# Mutating a minibinder against a Streptomyces peptidoglycan binding-like protein

The target was a Streptomyces peptidoglycan binding-like domain-containing protein, or possibly one domain of it: MRTRNGTILAAAAALGAGLLTASTATAADTPTAAPLPLCEYAINQPTGEGHMIRPGIRPGNYTCLLKQGHRMLGVKALQAGLVRCYGARIAVDMSFGPATKKALKAAQRRSGITADGIFGPTTSYTLRWPEYYDNGRFTGRCIRN

The starting binder had 63 residues: MDIDYDQVEMVVFFKDHVQIWYRDKDEDGGPRLRVLPVTREEAEELRREFERRGVPYRFRDEQ

Structure prediction before any mutation:
């Protein structure tokens, strides 16, 4: 006489309890992402022939923000790059005004990225920056990272 | 070292170099600037010279 009792039954009951506990907690209450730091400085980035000047936080860190209303050295680097590499006719005065925003939008369009006039990480790593020899002379090259 | 002090607009001291912004434009009409590698002693000598000449300067904040 064969009695078969080969059914595994215990595992299914645990799944119902897991559903009840999982439905109460979500990561949706997590605060929004931390704000980007400002590009406070004009950073000297070494190249093969000298260096390029670009907005940044410190050497090796260019993941930062500039927008209208900002006044700092990073804006001066942005304006110099827009003049040298994108033909902008703006003052290089450290003040992110309407003229700088307009010039940045034009450079963003030419680069095939969103032209919102906000300098963020996408713009920071997409735009070309002016290269200088060690003696301070422009090399004639605009270099993208 | 030939720094064109009369044209210097602003100076920024970094750990191992000095960044010099000029108020005049270079020959092709673009913004003019220079980066000079310096030792700590050379940087202090330059800082004193800029101070004597009334050239505005600052240090990059190390954070």
């Amino acid at each position: 006489m064969r009695t078969r009792n080969g059914t595994i039954l215990a595992a299914a009951a645990a799944l119902g309890a897991g559903l009840l506990t999982a439905s109460t907690a979500t990561a949706a209450d997590t605060p929004t992402a931390a704000p980007l730091p400002l590009c406070e400085y004009a950073i000297n980035q070494p190249t093969g022939e000298g260096h390029m000047i670009r907005p940044g936080i410190r050497p090796g860190n260019y993941t930062c923000l500039l927008k209208q209303g900002h006044r700092m050295l990073g804006v001066k680097a942005l304006q110099a790059g827009l003049v040298r590499c994108y033909g902008a006719r703006i003052a290089v005065d450290m003040s992110f005004g309407p003229a700088t925003k307009k010039a940045l939008k034009a450079a963003q369009r030419r680069s095939g990225i969103t032209a919102d006039g906000i300098f963020g990480p996408t713009t920071s790593y997409t735009l070309r920056w002016p290269e200088y020899y060690d003696n301070g002379r422009f090399t004639g090259r605009c270099i993208r990272n | 070292m030939d720094i064109d002090y009369d044209q210097v607009e602003m100076v920024v001291f970094f750990k191992d170099h000095v960044q010099i912004w000029y108020r005049d434009k270079d020959e092709d009409g673009g913004p003019r600037l220079r980066v000079l590698p310096v030792t700590r002693e050379e940087a202090e000598e330059l800082r004193r010279e800029f101070e004597r000449r009334g050239v505005p300067y600052r240090f990059r904040d190390e954070q």

The site on the target comprised a helical patch (Leu73, Lys76, Ala80, Val83, Arg84), a strand region (Tyr41 to Asn44, His51, Ile53, Tyr132) and surrounding loops. The binder met it with four strands and their adjoining loops.

Each variant was made from the best design so far, called the template. Structures and binding effects alike were computed rather than measured, and however plausible, they remain predictions.

## 1. Asp61→Gly

Asp61, in the binder's C-terminal loop, only grazed target Tyr41. Once it became glycine, the binder was predicted to grip about as tightly as the starting design, which remained the template. The Gly61 backbone hydrogen-bonded to target Tyr41, and binder Gln19 to target Asn44. Added flexibility may have offset these gains.

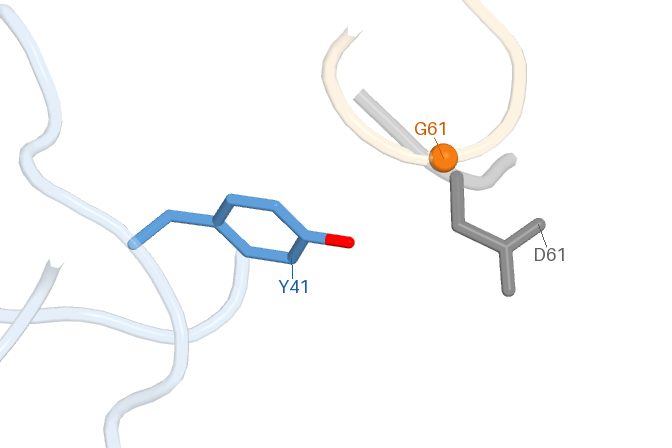
Asp61→Gly beside target Tyr41, with the old side chain in gray, the new in orange and target residues in blue. In every panel, a dashed line is a polar contact in that particular model; only those that persist from model to model count as bonds in the text.

## 2. Gln19→Val and Arg58→Trp

Gln19, on binder strand 2, hydrogen-bonded to the backbone of target Ala42, while binder Arg58, on strand 4, lay against target Leu73. In predicted binding, this variant was severely impaired. No reliable pose emerged. Valine cannot make glutamine's side-chain hydrogen bond and tryptophan is bulky, so either could have been responsible.

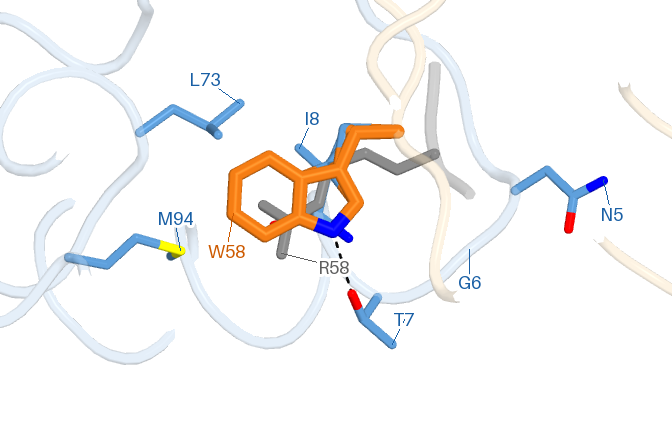
Arg58→Trp with target Leu73, Met94 and Asn5 to Ile8.

## 3. Gly30→Val and Arg58→Glu

The binder's loop residue Gly30 just brushed target Arg84, and its Arg58 rested on target Leu73. Basically, the pair pushed predicted binding upward, and the variant became the template.

Val30 packed against target Ala80, Val83 and Arg84, whereas Glu58 had no lasting contact. Other packing rearranged, with binder Met10 replacing Val12 on target Leu73 and binder Phe14 reaching target Ile43. Covering nonpolar helix surface with valine is an attractive explanation, but neither mutation was tested alone.

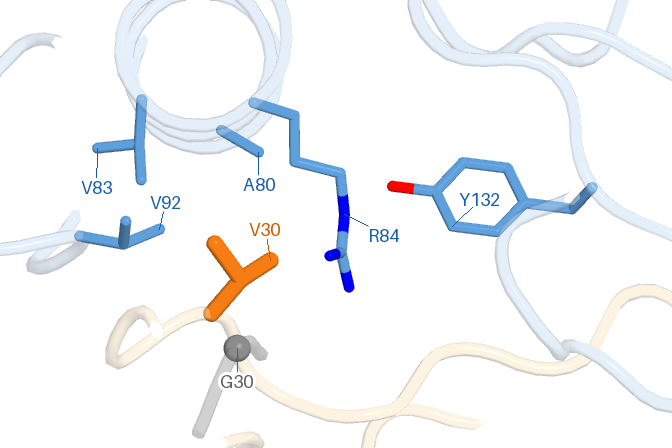
Gly30→Val near target Ala80, Val83 and Arg84, with the old binder laid onto the new pose.

## 4. Gln19→Lys and Glu62→Gly

Binder Gln19 bonded to the backbone of target Ala42, and Glu62, in the binder's tail, leaned on target Arg58. In the model, this variant seemed to bind far less strongly than the template. It had no dependable pose. Placing a charge against the target's strand may have been costly, though the two effects could not be separated.

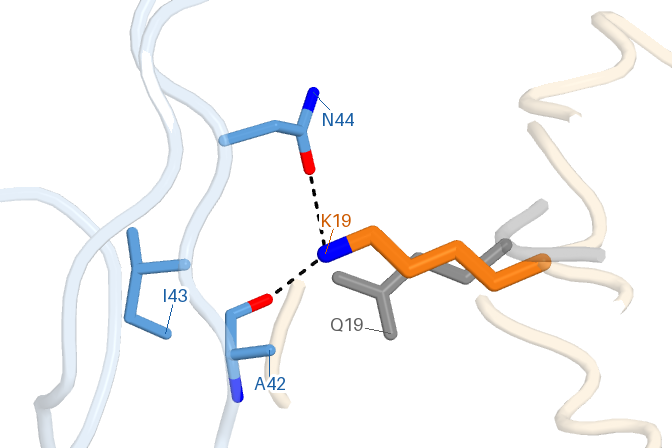
Gln19→Lys with target Ala42, Ile43 and Asn44.

## 5. Arg60→Gln

In the template, the binder's loop residue Arg60 packed against target Tyr41. As long as glutamine took its place, the binder was expected to outbind the template, so the mutation was carried forward. Gln60 kept that contact, touched target Arg58 and hydrogen-bonded to the backbone of target Ile57. A neutral side chain probably sat more comfortably near the target's arginine than another positive charge.

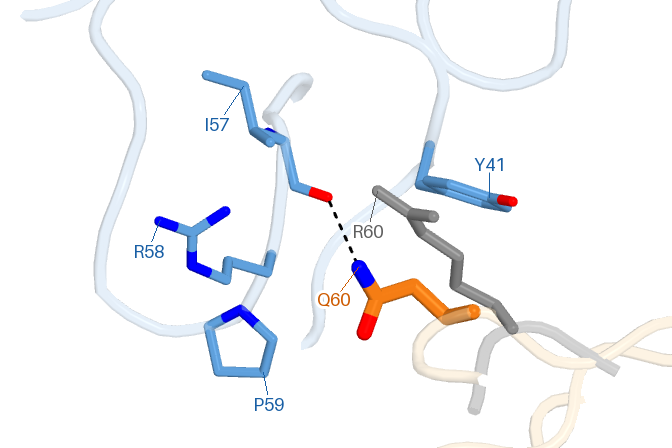
Arg60→Gln with target Tyr41, Ile57, Arg58 and Pro59.

## 6. Gln60→Glu

Binder Gln60 contacted target Tyr41, Arg58 and the Ile57 backbone. Predicted binding by the glutamate variant trailed that of the template. Of those contacts, only Tyr41 survived. Glutamate has nearly glutamine's shape but cannot donate a hydrogen bond and is harder to strip of water, which may explain why even an opposite charge near target Arg58 did not help.

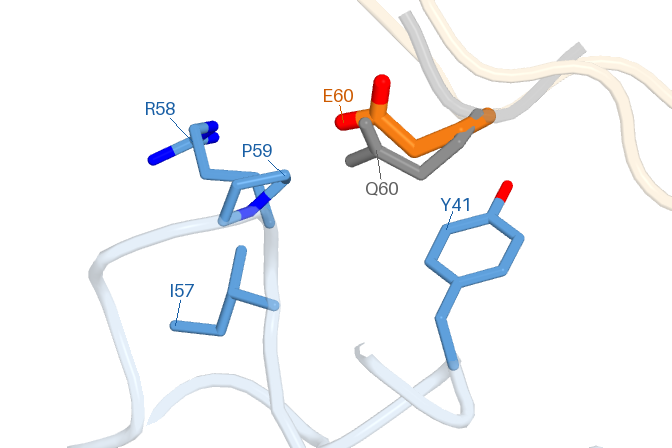
Gln60→Glu with target Tyr41, Ile57, Arg58 and Pro59.

## 7. Asp28→Pro

Asp28, in the loop between binder strands 2 and 3, formed a salt bridge with target Arg84. Once proline was introduced, the modelled grip was far looser than the template's. Pro28 held no steady contact, the pose shifted, and binder Phe14 left target Ile43 and Pro59. Binder Glu27 took over the salt bridge, suggesting that proline's backbone constraint mattered beyond the lost charge.

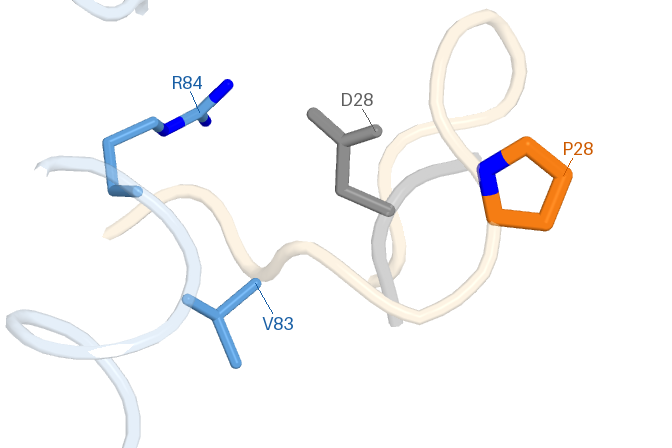
Asp28→Pro with target Val83 and Arg84.

## 8. Trp21→Phe and Gln60→Arg

Trp21, on binder strand 2, lay across target Leu73 and Lys76, while binder Gln60 engaged target Tyr41, Ile57 and Arg58. Binding-wise, the variant was predicted to be badly impaired. It could not be placed with confidence. Arg60 had allowed a defined pose before, so suspicion fell on the smaller ring at 21, although that mutation was not isolated.

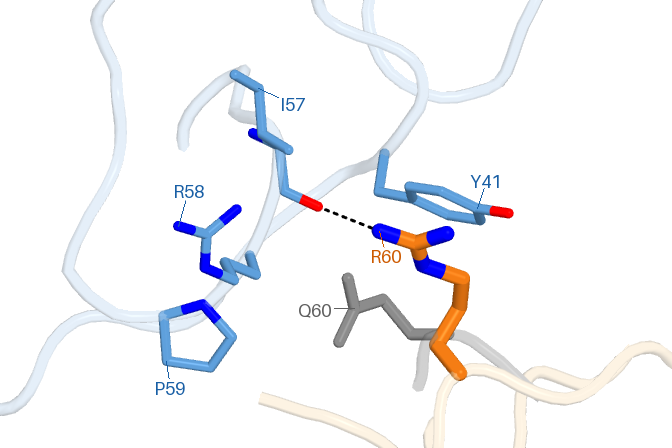
Gln60→Arg with target Tyr41, Ile57, Arg58 and Pro59.

## 9. Asp61→Lys and Glu62→Gly

Neither of these binder tail residues had a persistent target contact in the template. In essence, the two mutations moved computed binding upward, and both were kept.

Lys61 packed against target Glu40 and formed a salt bridge with it, while its backbone hydrogen-bonded to target Tyr41. Gly62 stayed unengaged. Gly61 had made such a backbone bond without benefit, which pointed to charge as the likely reason, through the new salt bridge, the removal of two acids, or both.

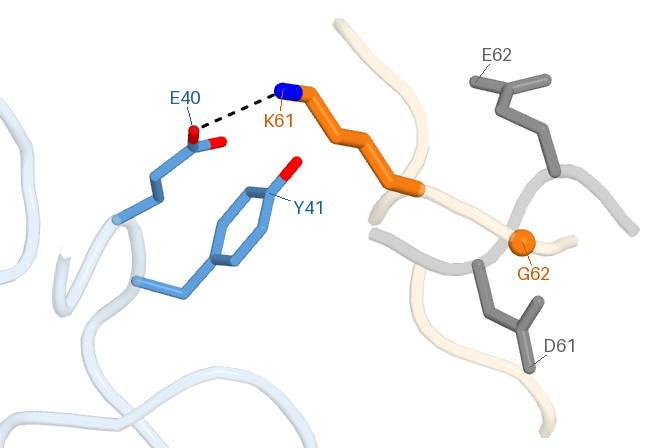
Asp61→Lys and Glu62→Gly with target Glu40 and Tyr41.

## 10. Phe14→Tyr and Lys61→Asn

The binder's loop residue Phe14 sat on target Ile43 and Pro59, and its Lys61 paired with target Glu40. The variant appeared, by prediction, to bind much less strongly than the template. Tyr14 traded its packing for a hydrogen bond to the backbone of target Ala42. Asn61 kept the backbone bond to target Tyr41 but lost the salt bridge. Both losses plausibly contributed.

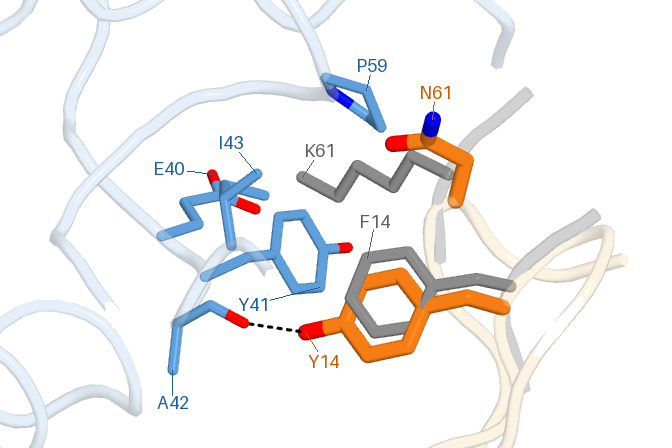
Phe14→Tyr and Lys61→Asn with target Glu40 to Ile43 and Pro59.

## 11. Gln19→Trp and Lys25→Val

Binder Gln19 by now hydrogen-bonded to both target Ala42 and Asn44, while the binder's loop residue Lys25 scarcely reached target Val92. With both mutations included, the binder was expected to fall far short of the template. No trustworthy pose was found. Tryptophan may have been too large here, but there were no contacts to confirm it or to clear Val25.

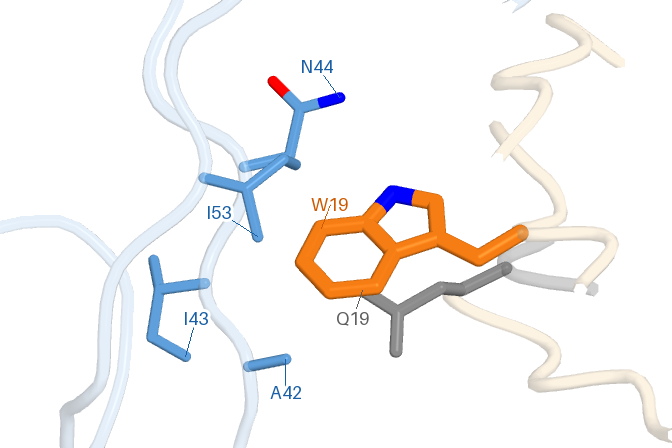
Gln19→Trp with target Ala42, Ile43, Asn44 and Ile53.

## 12. Gln19→Phe

Binder Gln19 packed against target Ala42 and hydrogen-bonded to its backbone and to target Asn44. Computed binding by the phenylalanine variant lagged far behind that of the template. The ring lay on target Ala42 and Ile53, but both hydrogen bonds went, as did one from binder His17 to target Asn44. In this template, the new packing apparently did not repay those losses.

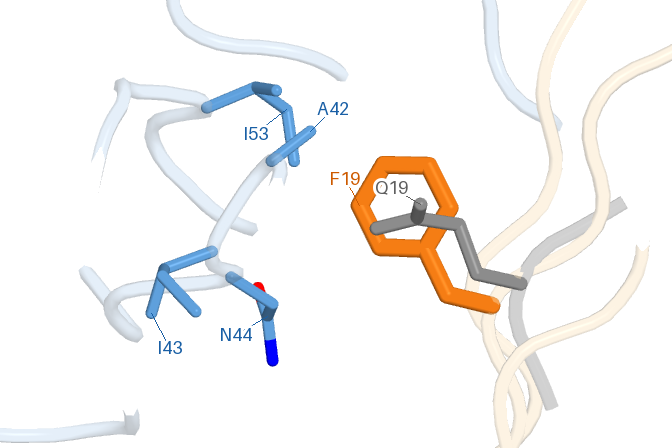
Gln19→Phe with target Ala42, Ile43, Asn44 and Ile53.

## 13. Glu9→Met and Asp26→Leu

Glu9, on binder strand 1, formed a salt bridge with target Lys76, and the binder's loop residue Asp26 formed another with target Arg84. Once both were replaced, the binder was predicted to hold on far more loosely than the template. It found no convincing pose. Nonpolar side chains cannot pair with these basic residues, a likely cause, though which loss mattered more was unresolved.

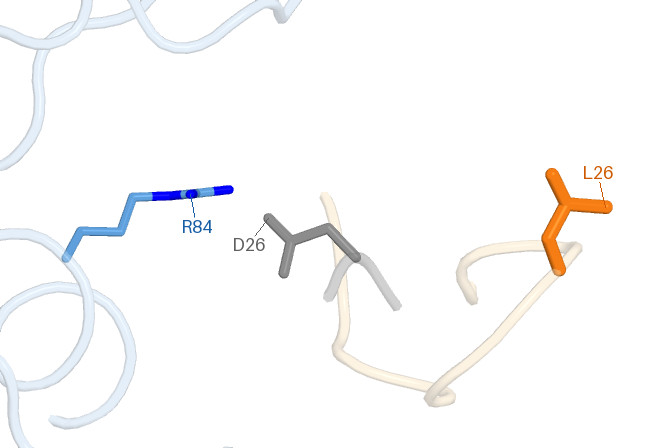
Asp26→Leu near target Arg84, with the variant laid onto the earlier design's pose.

## 14. Gly29→Glu

Binder Gly29, in the same loop as Asp26, made only glancing contact with target Val92. As for predicted binding, the variant was heavily impaired. Glu29 found no stable partner. Binder Glu27 paired with target Arg84, but binder Arg32 also approached that positive charge, and packing contacts with target Tyr41 and Ile43 were lost. The loop may have needed a backbone shape that glycine adopts most easily.

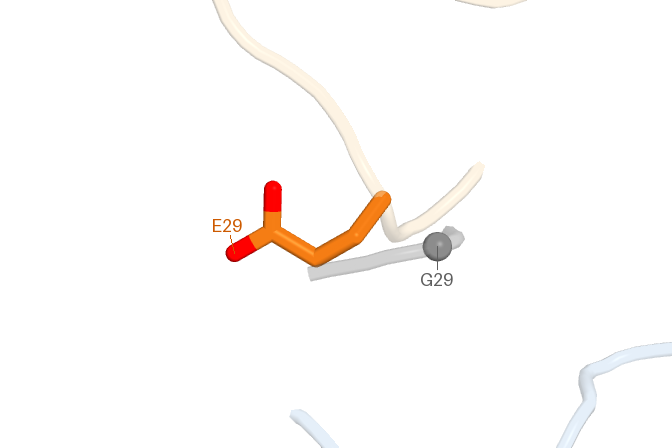
Gly29→Glu, with no target residue close enough to be drawn.

## 15. Leu33→Gly

Leu33, on binder strand 3, rested against target Ile53. Put simply, removing its side chain pushed modelled binding downward. Gly33 only skimmed target Asn135 and Gly136, and binder Trp21 picked up target Ile53 while leaving Leu73. Glycine probably left a hydrophobic gap and may also have loosened the strand.

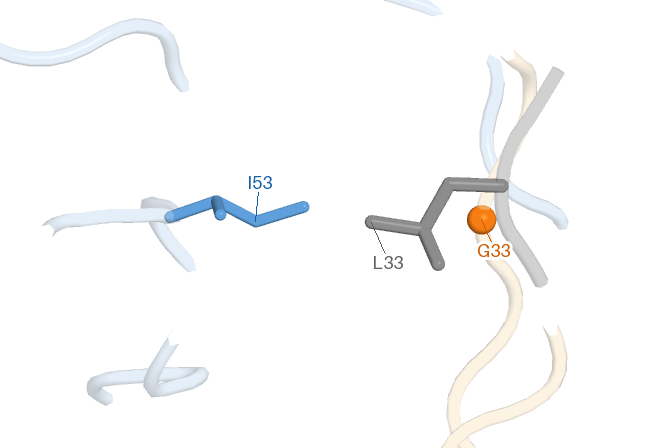
Leu33→Gly with target Ile53.

## 16. Val35→His

Val35, further along binder strand 3, touched target Asn44 and His51. It seemed from the prediction that the variant bound about as strongly as the template, so valine stayed. His35 kept both contacts and added side-chain and backbone hydrogen bonds to target Asp134. These may simply have replaced equally good bonds to water.

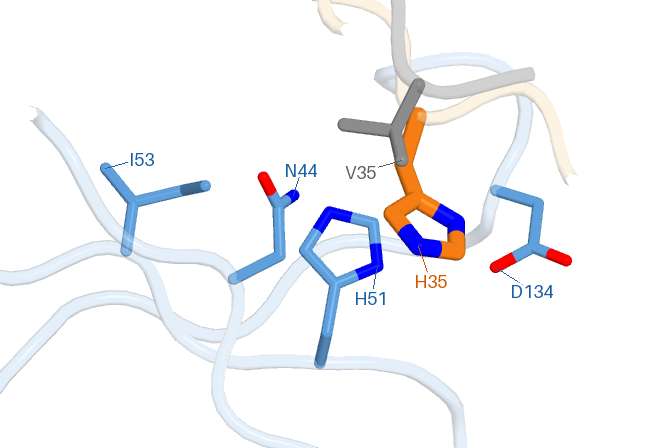
Val35→His with target Asn44, His51, Ile53 and Asp134.

## 17. Val12→Leu and Val30→Trp

Val12, on binder strand 1, contacted target Tyr41, and binder Val30 sat against target Val83 and Arg84. As long as it carried both mutations, the binder was expected to underperform the template by a wide margin. Its placement was uncertain. Both mutations enlarged side chains already touching the target, so crowding at either was possible.

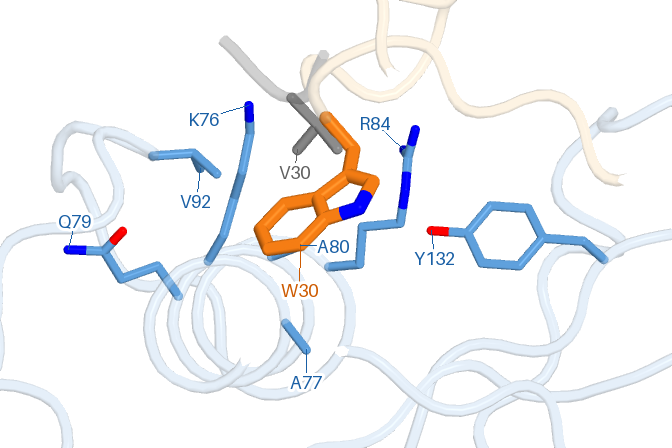
Val30→Trp near target Lys76, Ala80, Arg84 and Val92, with the variant laid onto the earlier design's pose.

## 18. Gln19→Phe and Gln60→Ala

Binder Gln19 hydrogen-bonded to target Ala42 and Asn44, while binder Gln60 bonded to the backbone of target Ile57 and touched target Tyr41 and Arg58. Predicted binding by this variant surpassed that of the template, which it replaced.

Phe19 again lay on target Ala42 and Ile53, and Ala60 kept only target Tyr41. Binder Leu33 gained target Tyr132, binder Arg34 bonded to the backbone of target Asp134, and binder His17 switched from hydrogen bonding to packing against target Asn44.

Only Ala60 distinguished this design from the much poorer variant 12. Perhaps the shorter side chain let the binder settle around the new ring. Ala60 was never tried with Gln19, so the gain over the template belonged to the pair.

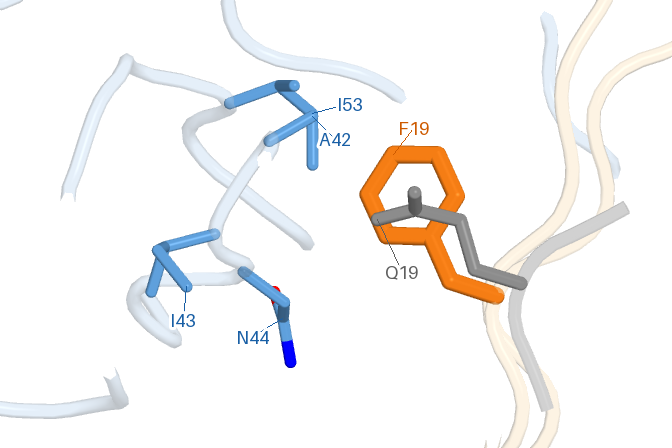
Gln19→Phe with target Ala42 to Asn44 and Ile53.

## 19. Val35→Arg and Lys61→Ser

Binder Val35 lay against target Asn44 and His51, and binder Lys61 engaged target Glu40 and Tyr41. Once both were mutated, the computed grip was much looser than the template's. Arg35 kept its packing and gained a salt bridge and backbone bond to target Asp134, but Ser61 hardly reached either former partner. Losing the lysine was a plausible cause, though the recently gained contacts of binder Leu33 and Arg34 also vanished, and Arg35 may have shared the blame.

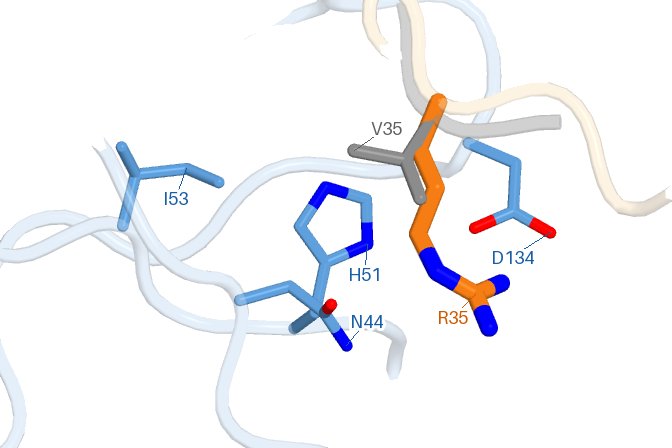
Val35→Arg with target Asn44, His51, Ile53 and Asp134.

## The final design and what the target wants

The best design was variant 18, predicted to bind far better than the start: MDIDYDQVEMVVFFKDHVFIWYRDKDEDGVPRLRVLPVTREEAEELRREFERRGVPYEFAKGQ

It carried Gln19→Phe, Gly30→Val, Arg58→Glu, Arg60→Ala, Asp61→Lys and Glu62→Gly, and its interface was modelled with confidence.

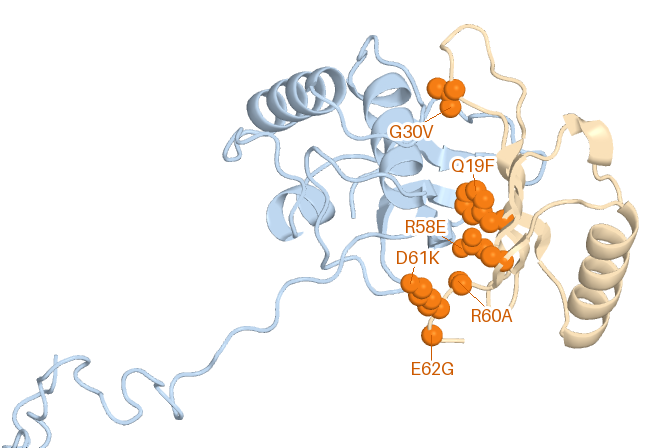
The whole final complex, with the target pale blue, the binder pale orange and side chains that differ from the start as orange spheres.

The predictions favored a largely nonpolar binder face. Val12 and Phe14 covered target Tyr41, with Phe14 extending to Ile43 and Pro59. Binder Phe19 and Leu33 shared target Ile53, binder Trp21 lay on target Ala42 and Lys76, and binder Val30 and Pro31 met the helical patch. Binder His17 and Val35 touched target Asn44, and histidine served about as well at 35.

Around this face, they favored complementary charges: acids at binder positions 9 and 26 for target Lys76 and Arg84, and lysine at 61 for target Glu40, although the evidence came from paired mutations. Binder position 60 did best uncharged and had to be chosen together with 19, since phenylalanine there was favored with Ala60 but not with Gln60.

They argued against disturbing the binder's loop with Pro28 or Glu29, and against stripping Leu33 of its side chain. Less certainly, because other mutations came along, they disfavored tyrosine at binder position 14, a smaller ring at 21, extra bulk at 12 and 30, and valine, lysine or tryptophan at 19.